Side-chain chemistry of a nanobody designed against a DUF2867 protein

The site on this DUF2867 domain-containing protein from Pseudomonadota posed a mixed chemical problem. Its strands, loops and helical edge placed hydrophobic side chains beside acidic and basic ones, so a binder had to cover nonpolar surface while leaving charged groups with partners or access to water. All structures and binding effects described here were computed by structure prediction, and none was measured in a laboratory.

Target sequence: MQVMECKAPAGSLLGDTTISQAYFHDSYSAPLSRDQDVASLFFAIFGHRPRWMTWTLLIRNKLAAMAGLEAATTDEFLSARQKDRYAVGDKIGIWPIYALSDTEVVAGRDNTHLDFRVSILKASNGDGQRVVVTTVCKVHNLAGRVYLFFIVPFHRLGVRQLLTNAVRAGRI

Starting nanobody: QLQLVESGGGLVQAGGSMRLSCAASRNIRLYTMGWHRQAPGKQRELVAKIADDDTDYADSVKGRFTISRDNTKNTVYLQMNSLKVEDTAVYYCAARNFLEPPGYWGQGTQVTVSS

In silico complex, binder last:
Amino acid sequence: MQVMECKAPAGSLLGDTTISQAYFHDSYSAPLSRDQDVASLFFAIFGHRPRWMTWTLLIRNKLAAMAGLEAATTDEFLSARQKDRYAVGDKIGIWPIYALSDTEVVAGRDNTHLDFRVSILKASNGDGQRVVVTTVCKVHNLAGRVYLFFIVPFHRLGVRQLLTNAVRAGRI
Amino acid sequence: QLQLVESGGGLVQAGGSMRLSCAASRNIRLYTMGWHRQAPGKQRELVAKIADDDTDYADSVKGRFTISRDNTKNTVYLQMNSLKVEDTAVYYCAARNFLEPPGYWGQGTQVTVSS
């Protein structure tokens, strides 16, 4: 069983209290077969989206723009590329980096309806190296709760598929 | 530790305008910035917030107040137009980051609207 839902990792840059108090959090782990830095892992996982996920994200961005919410432009969303170096405050893909170490990157976005963070953490145990992808969300109002209610099923399927595809392709 | 210092408060006649500033001690790009106010005998209430370029306002100030930020100066502003006596309060700058609860507050600046 290669991709598994798991407990949030202790010692994450997200912070144990932040995770436990979040409105929503989940974690998924996958085995690593390559020694890569966290930025490379981010793009190996999230840079190869299945077509249904690309269409869903483009539709979400178009609807958000029509409603006056900030969203990445379609061009920026489709063309985000890995940089040579990253620091806190830089964008990785379309999201700013909120925390960064040799083993973890935390990126996400805030808006007036909800905040989210995604953590990509390299972890080692007796069985080898694994990546753990943790998502946390904090909602600010009813609109945020409604949005998250509809998004969570796609998020769970999406993260599992992204990790599974990355393992099967040997990208991680 | 992020430190926030408000300025620009004072006495203004009803119908007038005033601009509050909040200087931050370091980069605010990764923070949701906001203005809150507390009138005498009332609870502190959110007035406006800005997350990146997404803004939200209390109903009582919509169309009259505008929040903005200048990330190069690490400063957030509250432009207050068409001021009413009901806007009299201590105005507090706040900064929030999901990874740094419970957030940060300034000491406040008094705004007094005379009739």

Residues were numbered sequentially along each chain, without an antibody numbering scheme. All mutations were made in the binder, and each round was built on and compared with the parent, the best design up to that point.

Round 1 combined R29N in CDR1 with D56Y in CDR2. R29 had grazed target G89 and K91, and D56 had rested against target T112. Introducing the pair gave tighter predicted binding, and the variant became the parent. N29 still brushed G89, and Y56 lay against T112. The aromatic ring may have covered that threonine better, although the two mutations were not separated.

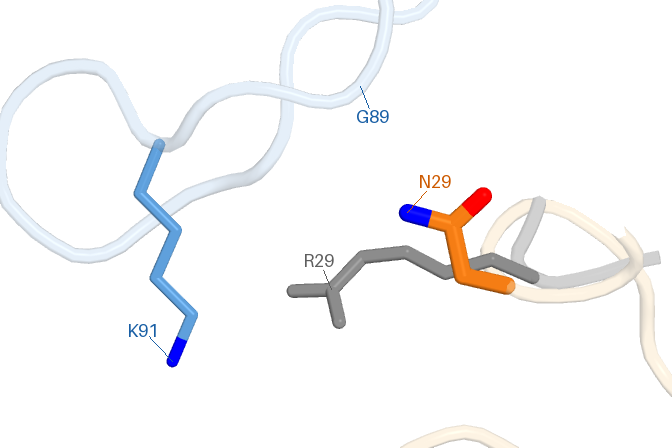
R29N near target G89 and K91, with the old side chain gray, the new one orange and target residues blue. In every panel, a dashed line is a polar contact in that particular model; the text goes by what most predictions agree on, which may be fewer bonds.

Round 2 paired D52I in CDR2 with F98Q in CDR3. D52 had hydrogen-bonded to target Y98 and the D110 backbone and touched R109, while F98 had lain across target T18, D115, R117 and V136 to K138. The predicted result was a large loss relative to the parent, which was kept. I52 only skimmed Y98 and D110, and Q98 hydrogen-bonded to R117 but no longer reached V136 to K138. Lost polar bonds and reduced hydrophobic coverage could both have contributed.

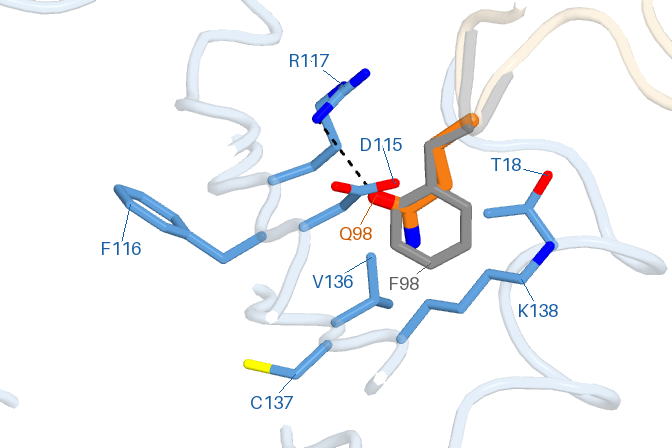
F98Q among target T18, D115, R117 and V136 to K138.

Round 3 made P101H in CDR3, where the proline had no lasting contact with the target. With this mutation, modelled binding appeared enhanced, and H101 was carried forward. The histidine leaned on target T17 and hydrogen-bonded to T18, while binder F98 gained a backbone hydrogen bond to T18 and contact with target F116. The imidazole probably anchored the loop to this helix in a way that proline, lacking a hydrogen-bond donor, could not.

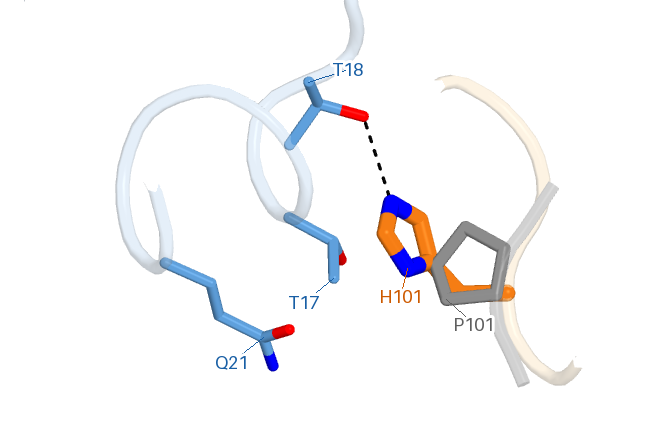
P101H beside target T17, T18 and Q21.

Round 4 placed T32P in CDR1, at a threonine that only brushed target D110. The nanobody was predicted to bind far worse, and the parent stood. No reliable complex emerged, so contacts could not explain the loss, though proline may have distorted the backbone supporting the loop.

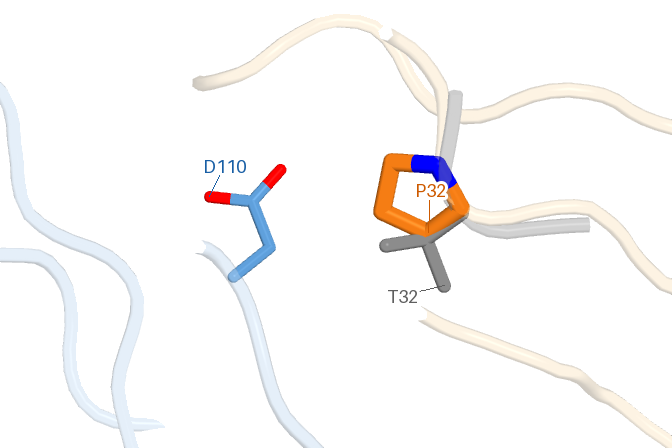
T32P near target D110.

Round 5 restored two starting residues through Y56D and H101P. Y56 had contacted target T112, and H101 had engaged target T17 and T18. Computed engagement waned sharply, and neither reversion was kept. D56 still touched T112, but P101 left the helix, and binder F98 lost its hydrogen bond to T18 and its contact with target F116. This mirrored round 3 and supported an anchoring role for histidine, although removing the tyrosine may have added to the loss.

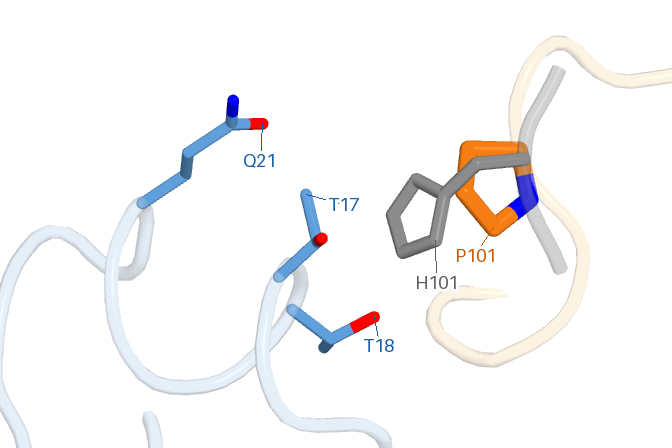
H101P beside target T17, T18 and Q21.

Round 6 introduced D52R and D53W in CDR2. In this parent, both aspartates lightly touched target E70, and D52 also grazed target R109 and D110. Looser binding was predicted, and the parent was retained. R52 reached target P96, while W53 contacted E70, R109 and D110 and hydrogen-bonded to the E70 backbone. These added contacts did not explain the decline, but removing two negative charges and adding a positive one near R109 may have outweighed them.

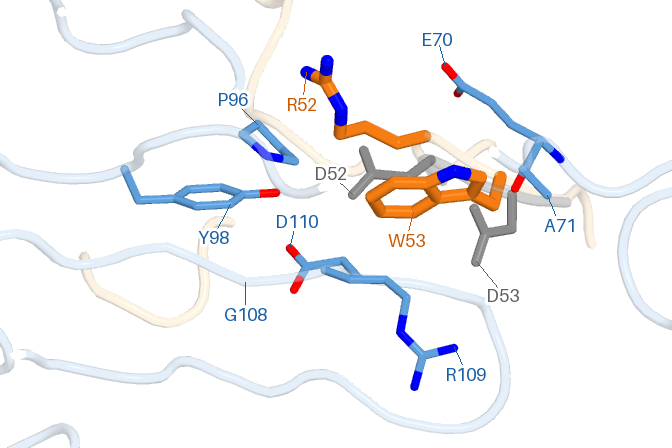
D52R and D53W near target E70, P96, R109 and D110.

Round 7 joined L30Y in CDR1 with L99V in CDR3. Both leucines had pressed against target Y98, with L30 also meeting target G89 and L99 meeting target L14 and R117. The computed result was a large loss, leaving the parent unchanged. The variant could not be placed with confidence. Enlarging one side chain while shortening the other plausibly spoiled the fit around Y98.

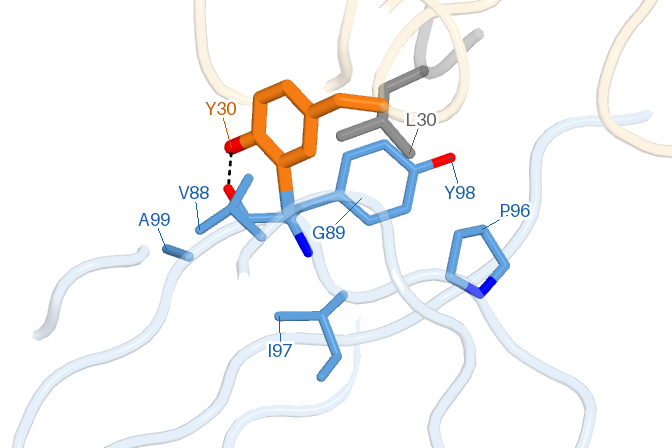
L30Y near target V88, G89 and Y98.

Round 8 combined T32L and Y56L, replacing residues that had skimmed target D110 and covered target T112, respectively. In their presence, predicted binding appeared greatly diminished, and both were discarded. The model found no dependable binding arrangement. Round 4 cast suspicion on position 32, but a cost from losing the ring at 56 could not be excluded.

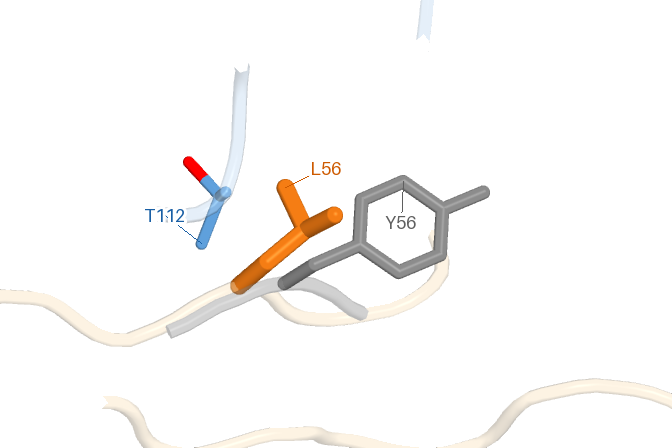
Y56L beside target T112.

Round 9 made T32E alone, again replacing the threonine at the edge of target D110. The variant was expected to bind far worse and was set aside. Its placement on the target was uncertain. Repulsion from D110 was possible, but uncharged replacements had also fared badly, so a need for a small residue that preserved the loop's shape was the broader inference.

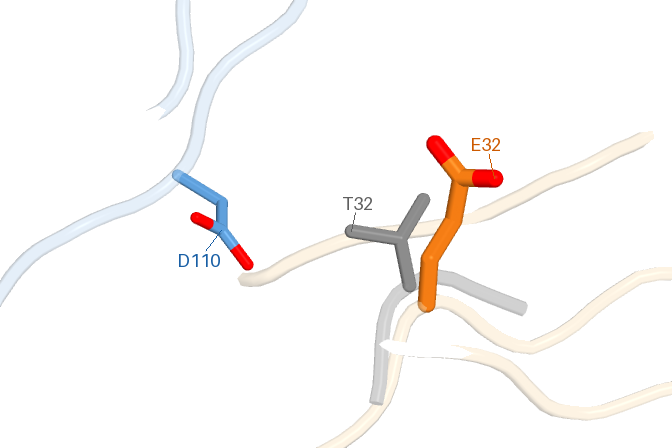
T32E near target D110.

Round 10 tested D54M in CDR2. The aspartate had sat against target N111 and T112, hydrogen-bonding to both the side chain and backbone of T112. Predicted engagement fell steeply, and D54 was kept. M54 touched target E70, N111 and T112 without those bonds, and binder K49, A51 and N97 lost their packing against target T112, N111 and Y98, respectively. The carboxylate probably held CDR2 in register, which a flexible nonpolar chain could not do.

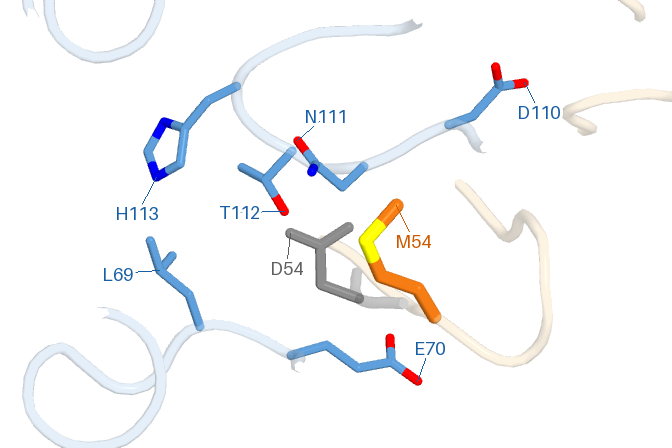
D54M near target E70, N111 and T112.

Round 11 paired D52E with N97D in CDR3. D52 had lightly touched target E70, R109 and D110, while N97 had contacted target Y98 and hydrogen-bonded to target R117. Introducing both gave much looser predicted binding, and the parent remained. No trustworthy complex was obtained. A longer acid at 52 or a new charge at 97 may have been poorly accommodated on a surface with acidic groups of its own.

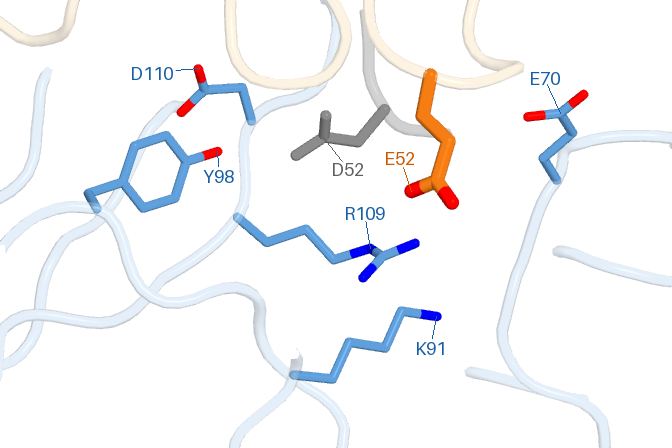
D52E, laid onto the parent's pose, near target E70, R109 and D110.

Round 12 combined F98Q and H101T. F98 had spanned target T18, D115 to R117 and V136 to K138, and H101 had held target T17 and T18. The prediction was a large loss against the parent, which stayed in place. The variant had no well-defined position on the target. As in round 2, glutamine may have been too polar for this patch, though it was never tested alone.

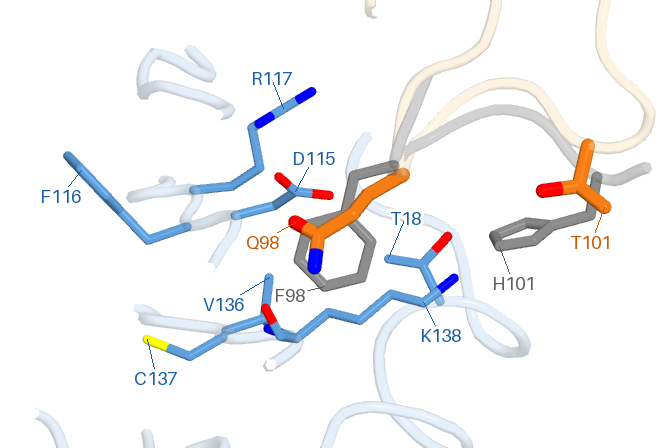
F98Q and H101T with target T18, D115, R117 and V136 to K138.

Round 13 brought together D53T and F98M. D53 had grazed target E70, and F98 had covered the target patch formed by T18, D115 to R117 and V136 to K138. With both present, computed binding appeared enhanced, and the variant became the parent. T53 settled against target R109, while M98 kept the backbone hydrogen bond to T18 and all the earlier packing except that with F116. Methionine seemed an adequate hydrophobic substitute and threonine added packing, but neither could be credited alone.

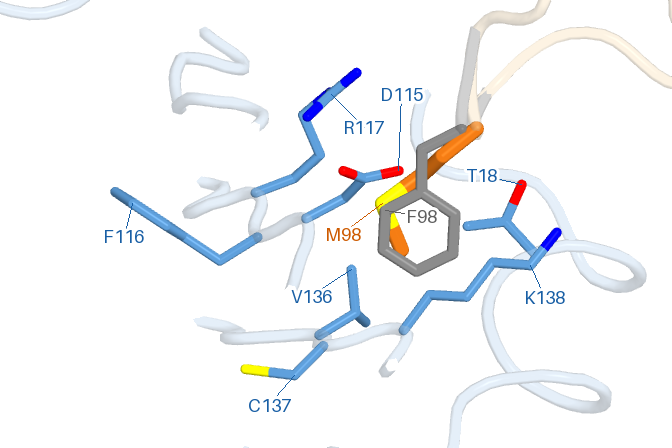
F98M among target T18, D115 to R117 and V136 to K138.

Round 14 made L30F, at the leucine lying against target G89 and Y98. The nanobody was predicted to bind worse, so L30 was retained. F30 kept both contacts and added target V88, which left the decline unexplained. The rigid ring may simply have fitted less comfortably than leucine.

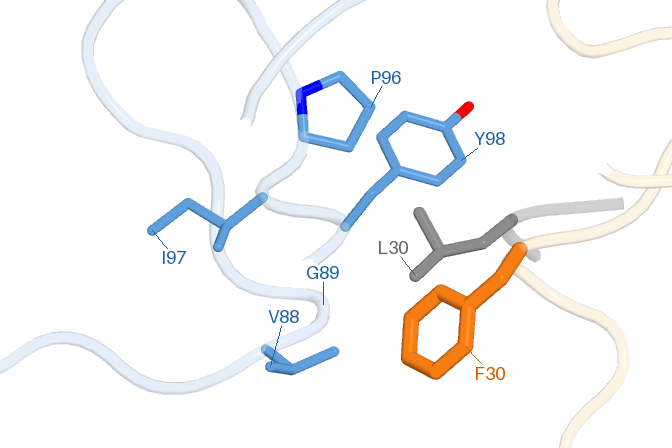
L30F near target V88, G89 and Y98.

Round 15 paired T53N with L99H. T53 had rested on target R109, and L99 on target L14 and Y98. Modelled engagement waned, and the parent was kept. N53 only brushed target E70 and R109. H99 retained the leucine's contacts and hydrogen-bonded to target R117 and the L14 backbone, and binder R96 gained a bond to target H140. However, binder N97 lost its hold on Y98 and R117, and binder M98 lost its backbone bond to target T18. The new polar interactions seemed to come at the expense of existing ones.

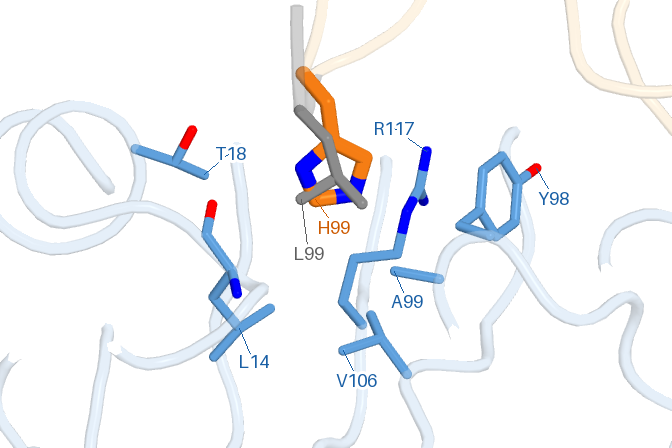
L99H among target L14, T18, Y98 and R117.

Round 16 introduced A51Y in CDR2 together with M98H. A51 had abutted target N111, and M98 had stretched over target T18, D115, R117 and V136 to K138. Far looser binding was predicted, and neither mutation was adopted. The complex could not be modelled reliably. Crowding by tyrosine and the polarity of histidine were both plausible causes.

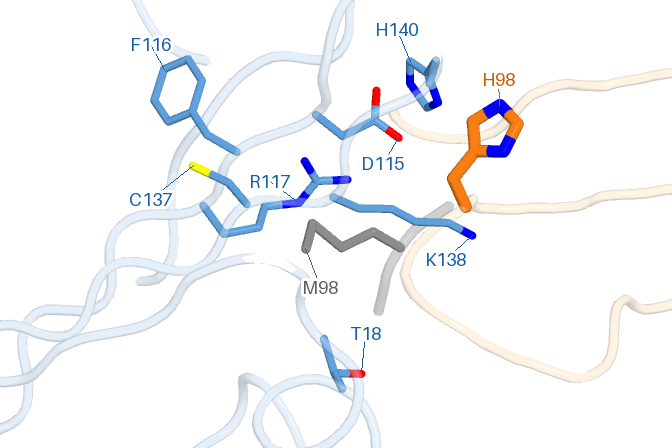
M98H near target T18, D115, R117 and K138.

Round 17 made L30V, shortening the side chain that touched target G89 and Y98. The computed result was a loss relative to the parent, which was retained. V30 reached only Y98. Binder N29 and T32 gained hydrogen bonds to the target's G89 backbone and D110, respectively, and binder A51 met D110, but binder N97 lost contact with Y98 and M98 with target C137. Together with round 14, this suggested that leucine's size and shape suited the site better than a smaller or an aromatic residue.

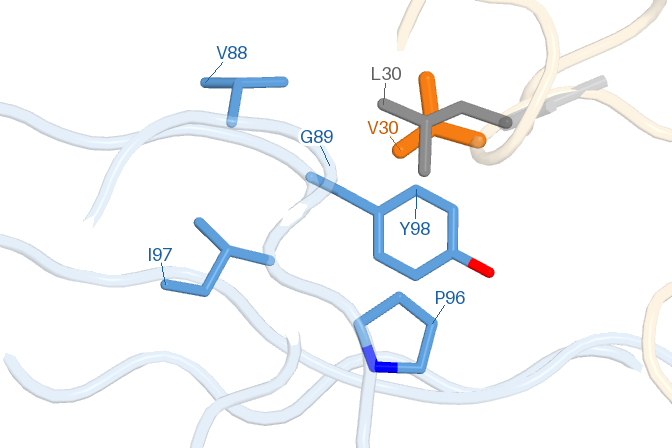
L30V near target G89 and Y98.

The best design overall came from round 13 and carried R29N, D53T, D56Y, F98M and P101H. It was predicted to bind far better than the starting nanobody, and its interface was modelled with confidence.

Final nanobody: QLQLVESGGGLVQAGGSMRLSCAASRNINLYTMGWHRQAPGKQRELVAKIADTDTYYADSVKGRFTISRDNTKNTVYLQMNSLKVEDTAVYYCAARNMLEHPGYWGQGTQVTVSS

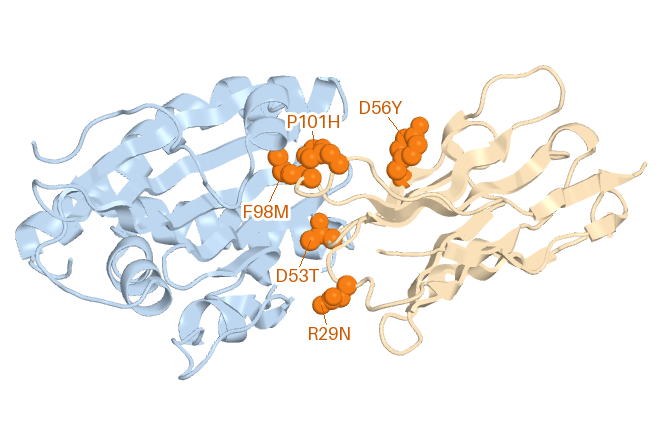
The final complex, with the target pale blue, the binder pale orange and side chains that differ from the start as orange spheres.

Taken together, the predictions favored a binder with well-fitted hydrophobic residues flanked by polar anchors. Leucines at binder positions 30 and 99 met target Y98, and methionine or phenylalanine at 98 covered the target surface around T18, R117 and V136 to K138. The best-supported anchors were an aspartate at 54, bonded to target T112, and a histidine at 101, bonded to target T18. In the final model, binder D52 and R96 also formed salt bridges with target R109 and D115, and binder N97 hydrogen-bonded to target R117, although none of these was tested alone. Binder N29, T53 and Y56 were favored only as members of pairs.

The predictions disfavored replacing binder T32 despite its slight contact, resizing L30, or exchanging D54 for a nonpolar chain. Paired mutations argued more tentatively against polar residues at 98, substitutes for leucine at 99, bulk at 51 and changes at 52. Additional contacts alone did not ensure better predicted binding, particularly where established ones were lost.